The target is a putative phage tail assembly chaperone from Victivallis.

Target sequence: MDNHKEITLIAGDKELKFNVGISEYNRYLDEMTMTDKVVPAENFLRRTLADKAQKPLLDELCNAGLTLELAGSVIQEFRPQVTITVKK

Starting nanobody, numbered sequentially rather than by an antibody scheme: QVQLVESGGGLVQPGRSLRLSCAASGYIFSASLLAWYRQAPGKQRELVASIFIPDKTDYADSVKGRFTISRDNGKNTVYLQMNSLKPEDTAVYYCNVNNRDYWGQGTQVTVSS

This is the structural model for those sequences.
Amino acid sequence: MDNHKEITLIAGDKELKFNVGISEYNRYLDEMTMTDKVVPAENFLRRTLADKAQKPLLDELCNAGLTLELAGSVIQEFRPQVTITVKK
Amino acid sequence: QVQLVESGGGLVQPGRSLRLSCAASGYIFSASLLAWYRQAPGKQRELVASIFIPDKTDYADSVKGRFTISRDNGKNTVYLQMNSLKPEDTAVYYCNVNNRDYWGQGTQVTVSS
Repeated sequence: MDNHKEITLIAGDKELKFNVGISEYNRYLDEMTMTDKVVPAENFLRRTLADKAQKPLLDELCNAGLTLELAGSVIQEFRPQVTITVKK
Repeated sequence: QVQLVESGGGLVQPGRSLRLSCAASGYIFSASLLAWYRQAPGKQRELVASIFIPDKTDYADSVKGRFTISRDNGKNTVYLQMNSLKPEDTAVYYCNVNNRDYWGQGTQVTVSS
């Protein structure tokens, strides 16, 4: 399914919104390598940023060293949250 | 600020196995990039393995097929299973969260006959 989920992060007193689907998620995972973690995360955040006017804010946060934390938070909220449990 | 406590090291013979553990107090452990580094005397710290999510792991060529990184998000713990240990694996092993320049004391692994 190519449905997108809107994910809002709070960074300090600022909000950032990301629109993430399975294709963006899979692309991010595919781009990560042993030596290349930060650039794929930055690209993922830029590709999924819901409001282009927030690019300067996103760039500011990434330049402050928060790229992996932001990407990780978005991915955690995006991951399919279908919990399969066995009722007892 | 983040506390990292590595354990599980020891002195072992070549060909044996060890399992390292790293406990981290963290806010979003499941969303973090977790890694193991090692540092031999007189050498720079080198990346050994990393895990972002359960099916996205990376390994240094020197350890591929022998070492396995894993995580237990319920315990805020990352593991390194080290099989077929060699003398060249001798080092202090450190865990790391999100490539931050913050390190614990590490755990010594010595592989010697």

Every structure here is predicted, and every binding outcome is computed from those structures rather than measured.

## Mutant 1: L33V and F52E

Against the starting design, our first parent, the L33V/F52E mutant loses on predicted affinity. It shortens a hydrophobic side chain in CDR1 and replaces an aromatic ring in CDR2 with a negative charge. Neither design docks convincingly, so there are no contacts to explain the difference.

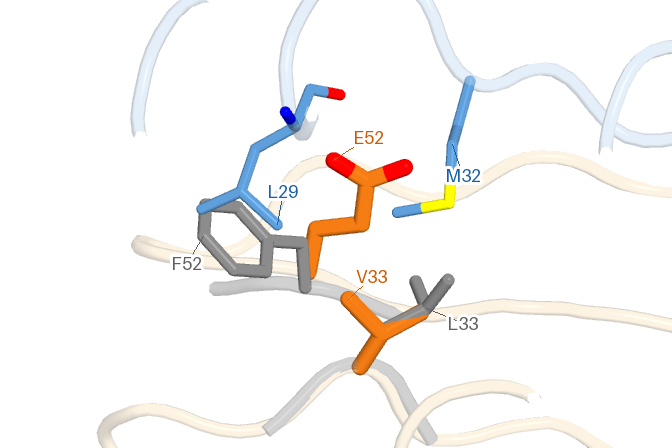
L33V and F52E, with the old binder laid onto the new pose, old side chains in gray, new ones in orange, and target Leu29 and Met32 in blue. Only one of the repeated predictions is pictured each time, with dashes for its possible hydrogen bonds; the text follows the consensus of the predictions, so the two can differ.

## Mutant 2: N99L

With N99L, predicted association with the target is favored over the parent's. The binder now adopts a defined pose, with Leu99 in CDR3 resting against target Leu68. A hydrocarbon side chain plausibly suits that greasy neighbor better than a polar amide does. This mutant becomes the parent.

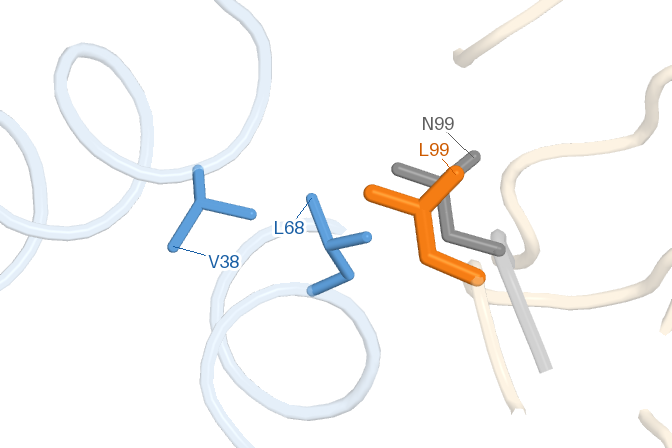
N99L with target Val38 and Leu68.

## Mutant 3: F52W and I53D

If F52W and I53D are tested together, they should come out behind the parent. In the parent's CDR2, Phe52 lies against target Tyr28, Met32, Leu68 and Gly72, while Ile53 meets target Gly72, Ile75 and Gln76. The mutant has no reliable pose. Tryptophan may be too bulky, or aspartate too costly to bury, but the pair doesn't tell us which.

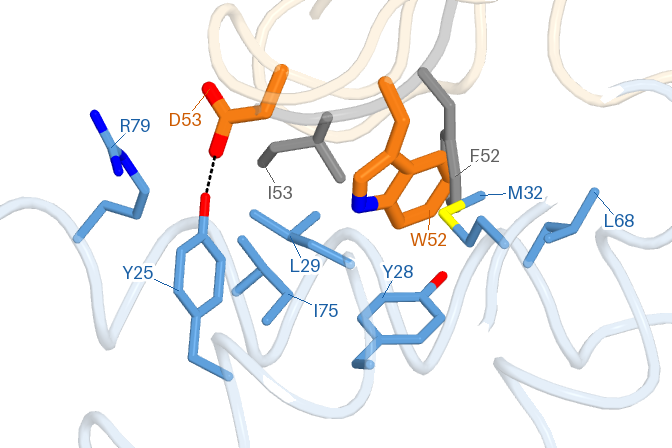
F52W and I53D with target Tyr28, Met32, Leu68 and Ile75.

## Mutant 4: S30Q and P54M

Modelled binding after S30Q and P54M is worse than the parent's. Ser30 in CDR1 hydrogen-bonds to target Gln76, and Pro54 in CDR2 touches target Leu29 and Arg79, with its backbone hydrogen-bonded to that arginine. With longer side chains at both sites, the binder's placement becomes uncertain, and either substitution could be responsible.

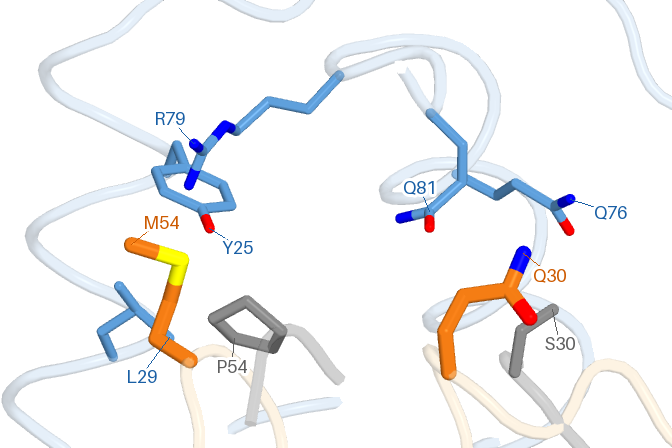
S30Q and P54M with target Leu29, Gln76 and Arg79.

## Mutant 5: P54G

If you make P54G alone, predicted binding goes down. The proline ring that meets target Leu29 and Arg79 is gone, and no dependable pose remains. Glycine could still make a backbone hydrogen bond, so the likelier costs are a missing side chain and a floppier CDR2.

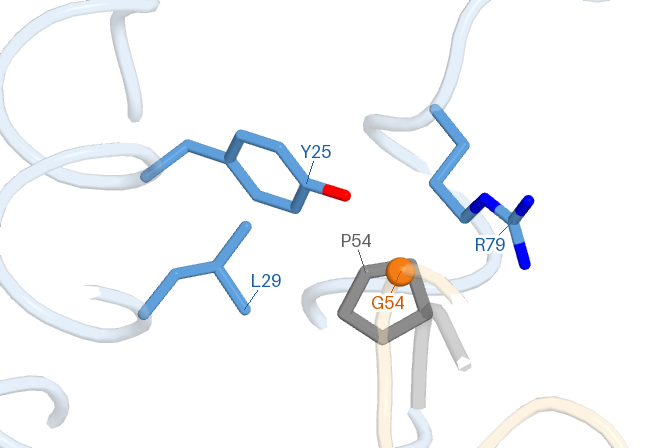
P54G with target Tyr25, Leu29 and Arg79.

## Mutant 6: I28N and P54L

With I28N and P54L, the binder is expected to hold the target less strongly. Ile28 in CDR1 has no consistent partner in the parent, whereas Pro54 sits against target Leu29 and Arg79. That makes P54L the more obvious suspect, though the mutant docks too uncertainly to show what either new residue does.

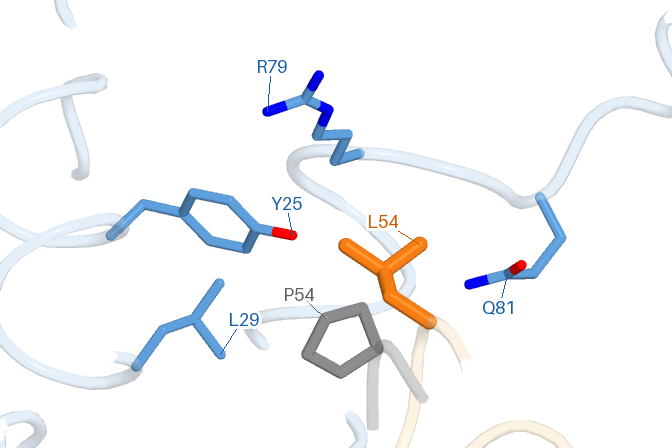
P54L with target Tyr25, Leu29, Arg79 and Gln81.

## Mutant 7: L99A

Against the parent, L99A loses on computed affinity. The leucine that reaches target Leu68 is cut back to a methyl group, and the defined pose disappears. Since both alanine and asparagine trail leucine, this position seems to need reach as well as hydrophobicity.

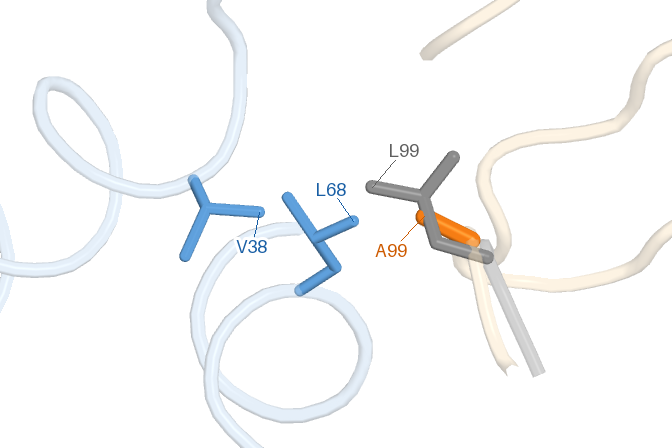
L99A with target Val38 and Leu68.

## Mutant 8: R100K

For the binder carrying R100K, modelled association is more favorable than for the parent. Arg100 in CDR3 forms a salt bridge with target Glu69. Lys100 keeps it and adds a hydrogen bond to the backbone of target Gly65, although binder Leu33 loses touch with target Leu68. Lysine's compact ammonium group may fit between the two partners better than a broad guanidinium. The parent now carries N99L and R100K.

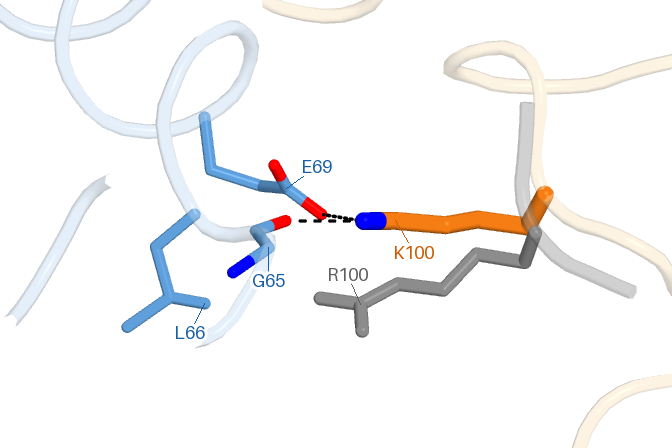
R100K with target Gly65, Leu66 and Glu69.

## Mutant 9: N98D

N98D should come out behind the parent if tested. Asn98 in CDR3 lies against target Leu68 and Glu69, while the aspartate version finds no convincing pose. The two side chains are nearly the same shape, which points to charge: a carboxylate here would probably repel target Glu69.

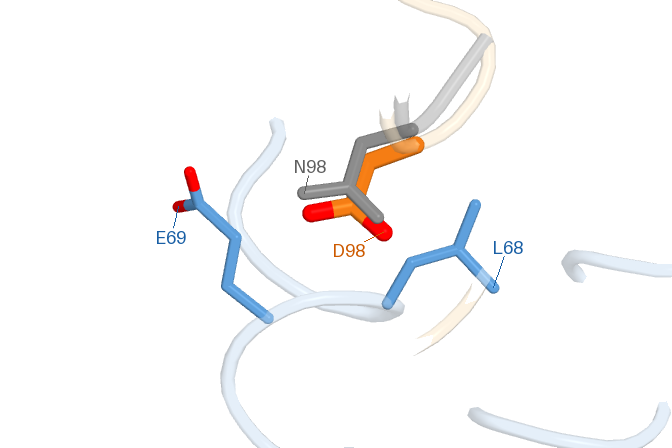
N98D with target Leu68 and Glu69.

## Mutant 10: S50N

Predicted binding after S50N is on par with the parent's. This CDR2 position trades a hydrogen bond to target Lys37 for one to the backbone of target Met34. Binder Leu33 and Phe52 gain contact with target Leu68, and binder Pro54 with target Leu29, but binder Leu99 leaves target Lys37. The changes appear to cancel, and the parent keeps Ser50.

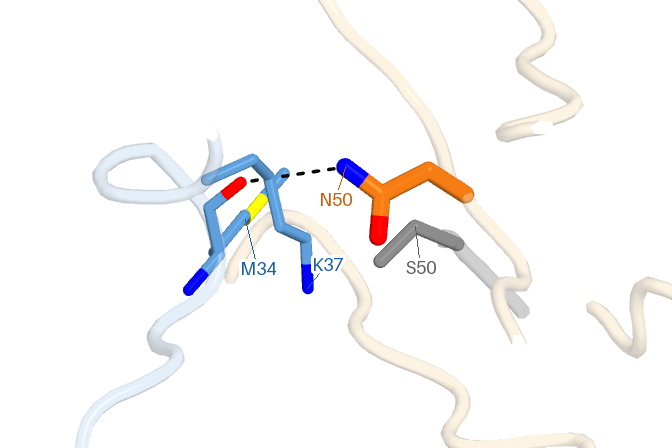
S50N with target Met34 and Lys37.

## Mutant 11: S30H and K56I

If you make S30H and K56I, computed binding drops. His30 keeps the hydrogen bond to target Gln76 and also leans on it, while Ile56 in CDR2 presses against target Leu29 and Met32, which the lysine only grazes. Binder Tyr27 gains a hydrogen bond to target Glu69, and binder Phe29 meets target Leu66 and Glu69.

However, binder Ala31 and Phe52 both leave target Gly72, and binder Ser50 loses its hydrogen bond to target Lys37. The binder seems to shift, giving up contacts worth more than those it gains.

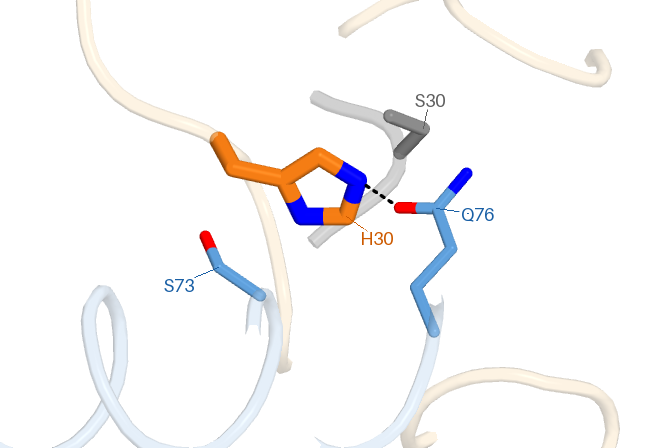
S30H with target Ser73 and Gln76, the old binder laid onto the new pose.

## Mutant 12: I28N and S30K

Given I28N and S30K, the binder is predicted to hold the target more strongly. Asn28 brushes target Ser73 and Gln76, where isoleucine has no steady contact. Lys30 gives up serine's hydrogen bond and only skims that same glutamine.

These light contacts hardly explain the gain, which may arise in CDR2. There Pro54 picks up target Leu29, Lys56 hydrogen-bonds to the backbone of target Met32, and Asp58 meets target Thr33. Both substitutions pass into the parent, with their separate contributions unknown.

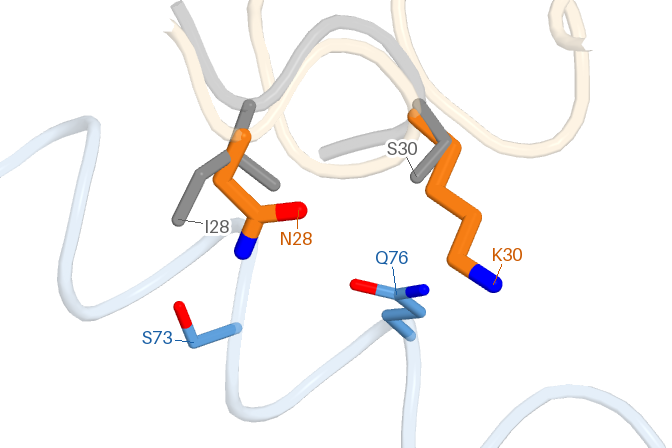
I28N and S30K with target Ser73 and Gln76.

## Mutant 13: A31L and D58S

Tested together, A31L and D58S should finish far behind the parent. Ala31 in CDR1 fits against target Gly72 and Gln76, while Asp58 touches target Thr33 and Met34 and forms a salt bridge with target Lys37. The mutant cannot be placed reliably. Leucine may crowd the target helix, and serine cannot replace the charge pair, so either or both could be at fault.

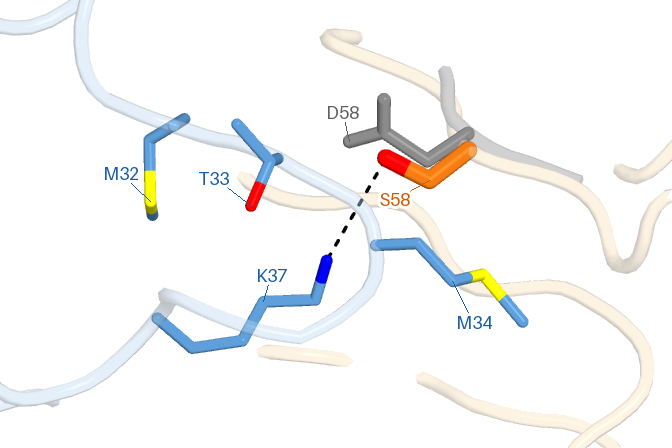
D58S with target Met32, Thr33, Met34 and Lys37.

## Mutant 14: N28H and N98M

After N28H and N98M, predicted binding is worse than the parent's. His28 loses asparagine's faint contact with target Ser73 and Gln76, while Met98 still meets target Leu68 and Glu69. Binder Phe52 gains target Leu29 but leaves target Gly72, and binder Ala31 comes away from target Gly72 and Gln76. As in mutant 11, a looser fit on that helix may be the cost.

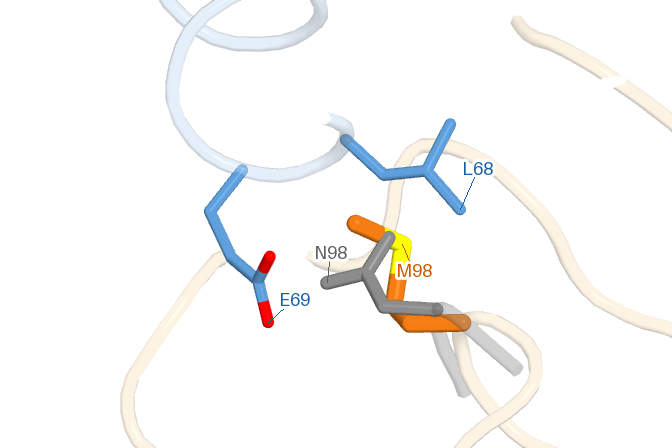
N98M with target Leu68 and Glu69.

## Mutant 15: P54G and K100R

Make P54G and K100R together, and modelled binding falls sharply. Pro54 rests on target Tyr25, Leu29 and Arg79, whereas glycine only grazes the tyrosine and arginine. Arg100 retains the salt bridge to target Glu69 but loses the hydrogen bond to target Gly65. Each incoming residue has already fared worse in a single-substitution comparison, so both probably contribute.

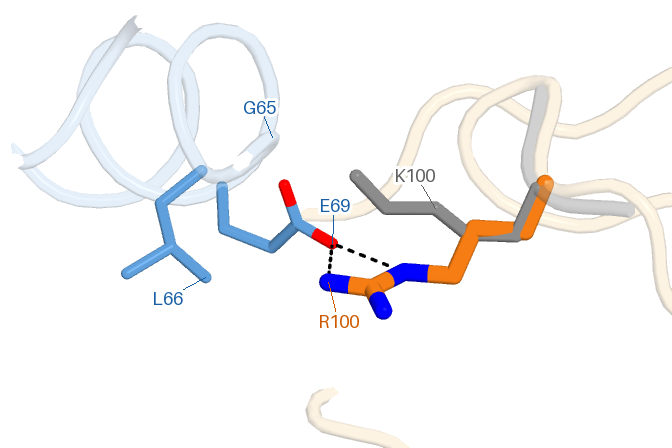
K100R with target Gly65, Leu66 and Glu69.

## Mutant 16: I53L and P54V

With I53L and P54V, the nanobody is expected to bind more strongly. Ile53 faces target Gly72, Ile75 and Gln76, but Leu53 reaches a more hydrophobic set, target Tyr25, Leu29 and Ile75. Val54 gives up proline's contacts and just brushes target Gln81. Binder Phe52 also gains target Leu29, and binder Lys56 settles against target Met32.

Leucine appears to take over part of proline's job, so valine need not be helpful by itself. The pair is carried forward.

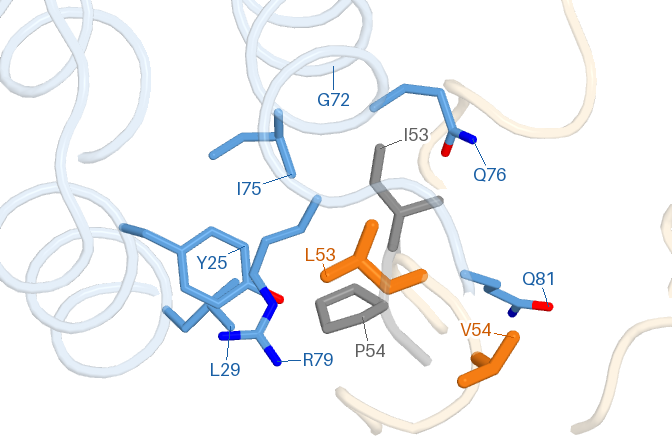
I53L and P54V with target Tyr25, Leu29, Ile75 and Gln81.

## Mutant 17: L53I and L99I

Against the parent, the L53I/L99I mutant loses on predicted affinity. Ile53 returns to target Gly72, Ile75 and Gln76, while Ile99 keeps leucine's partners, target Lys37 and Leu68. Binder Val54 picks up target Leu29, but binder Phe52 leaves target Gly72 and binder Lys56 stops resting on target Met32. The contact changes point toward position 53, though isoleucine's different branching could matter at either site. Neither substitution is kept.

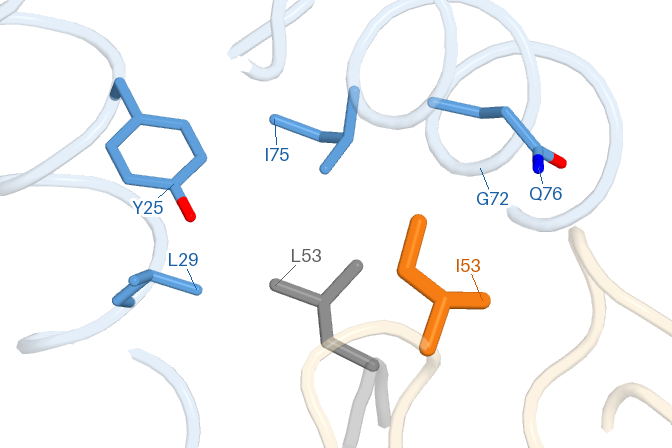
L53I with target Tyr25, Leu29, Gly72, Ile75 and Gln76.

## The final design and what the target wants

The best design is mutant 16, which carries I28N, S30K, I53L, P54V, N99L and R100K. It is predicted to bind far better than the starting nanobody, with moderate confidence in the modelled interface.

Final sequence: QVQLVESGGGLVQPGRSLRLSCAASGYNFKASLLAWYRQAPGKQRELVASIFLVDKTDYADSVKGRFTISRDNGKNTVYLQMNSLKPEDTAVYYCNVNLKDYWGQGTQVTVSS

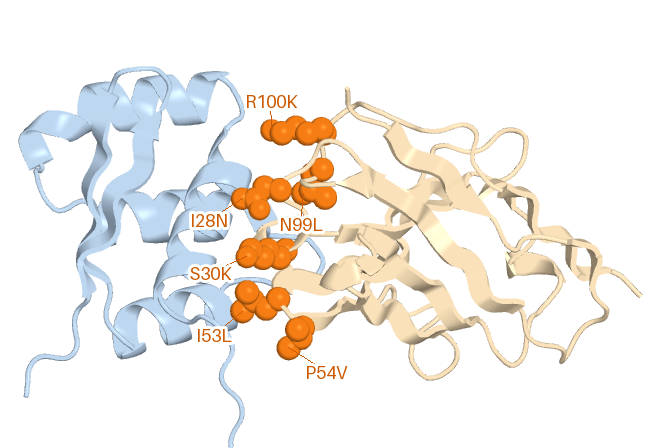
The whole final complex, with the target in pale blue, the binder in pale orange, and side chains that differ from the start as orange spheres.

The predictions favor a hydrophobic center. Binder Phe52 and Leu53 together cover target Tyr25, Tyr28, Leu29, Met32, Gly72 and Ile75, while binder Leu99 lies against target Lys37 and Leu68. Binder Leu33 and framework Leu47 add contacts with target Lys37 and Met34, respectively. A small residue at binder position 31 appears to suit the close approach to target Gly72.

Around that center, they favor matched polar groups: Lys100 for target Glu69 and the Gly65 backbone, neutral Asn98 beside that glutamate, and Asp58 for target Lys37. Binder Lys56 hydrogen-bonds to the target backbone at Leu29 and Met32, and binder position 50 accepts serine or asparagine. The cases for Asn98, Leu99 and Lys100 are the cleanest, because single substitutions isolate them.

The predictions argue against aspartate at binder position 98, alanine or asparagine at 99, and glycine at 54. Less certainly, since the evidence comes from pairs, they disfavor extra bulk at 31 or 52, negative charge at 52 or 53, and loss of the acid at 58. Be wary, too, of any new contact that comes at the price of pulling binder Ala31 and Phe52 away from target Gly72.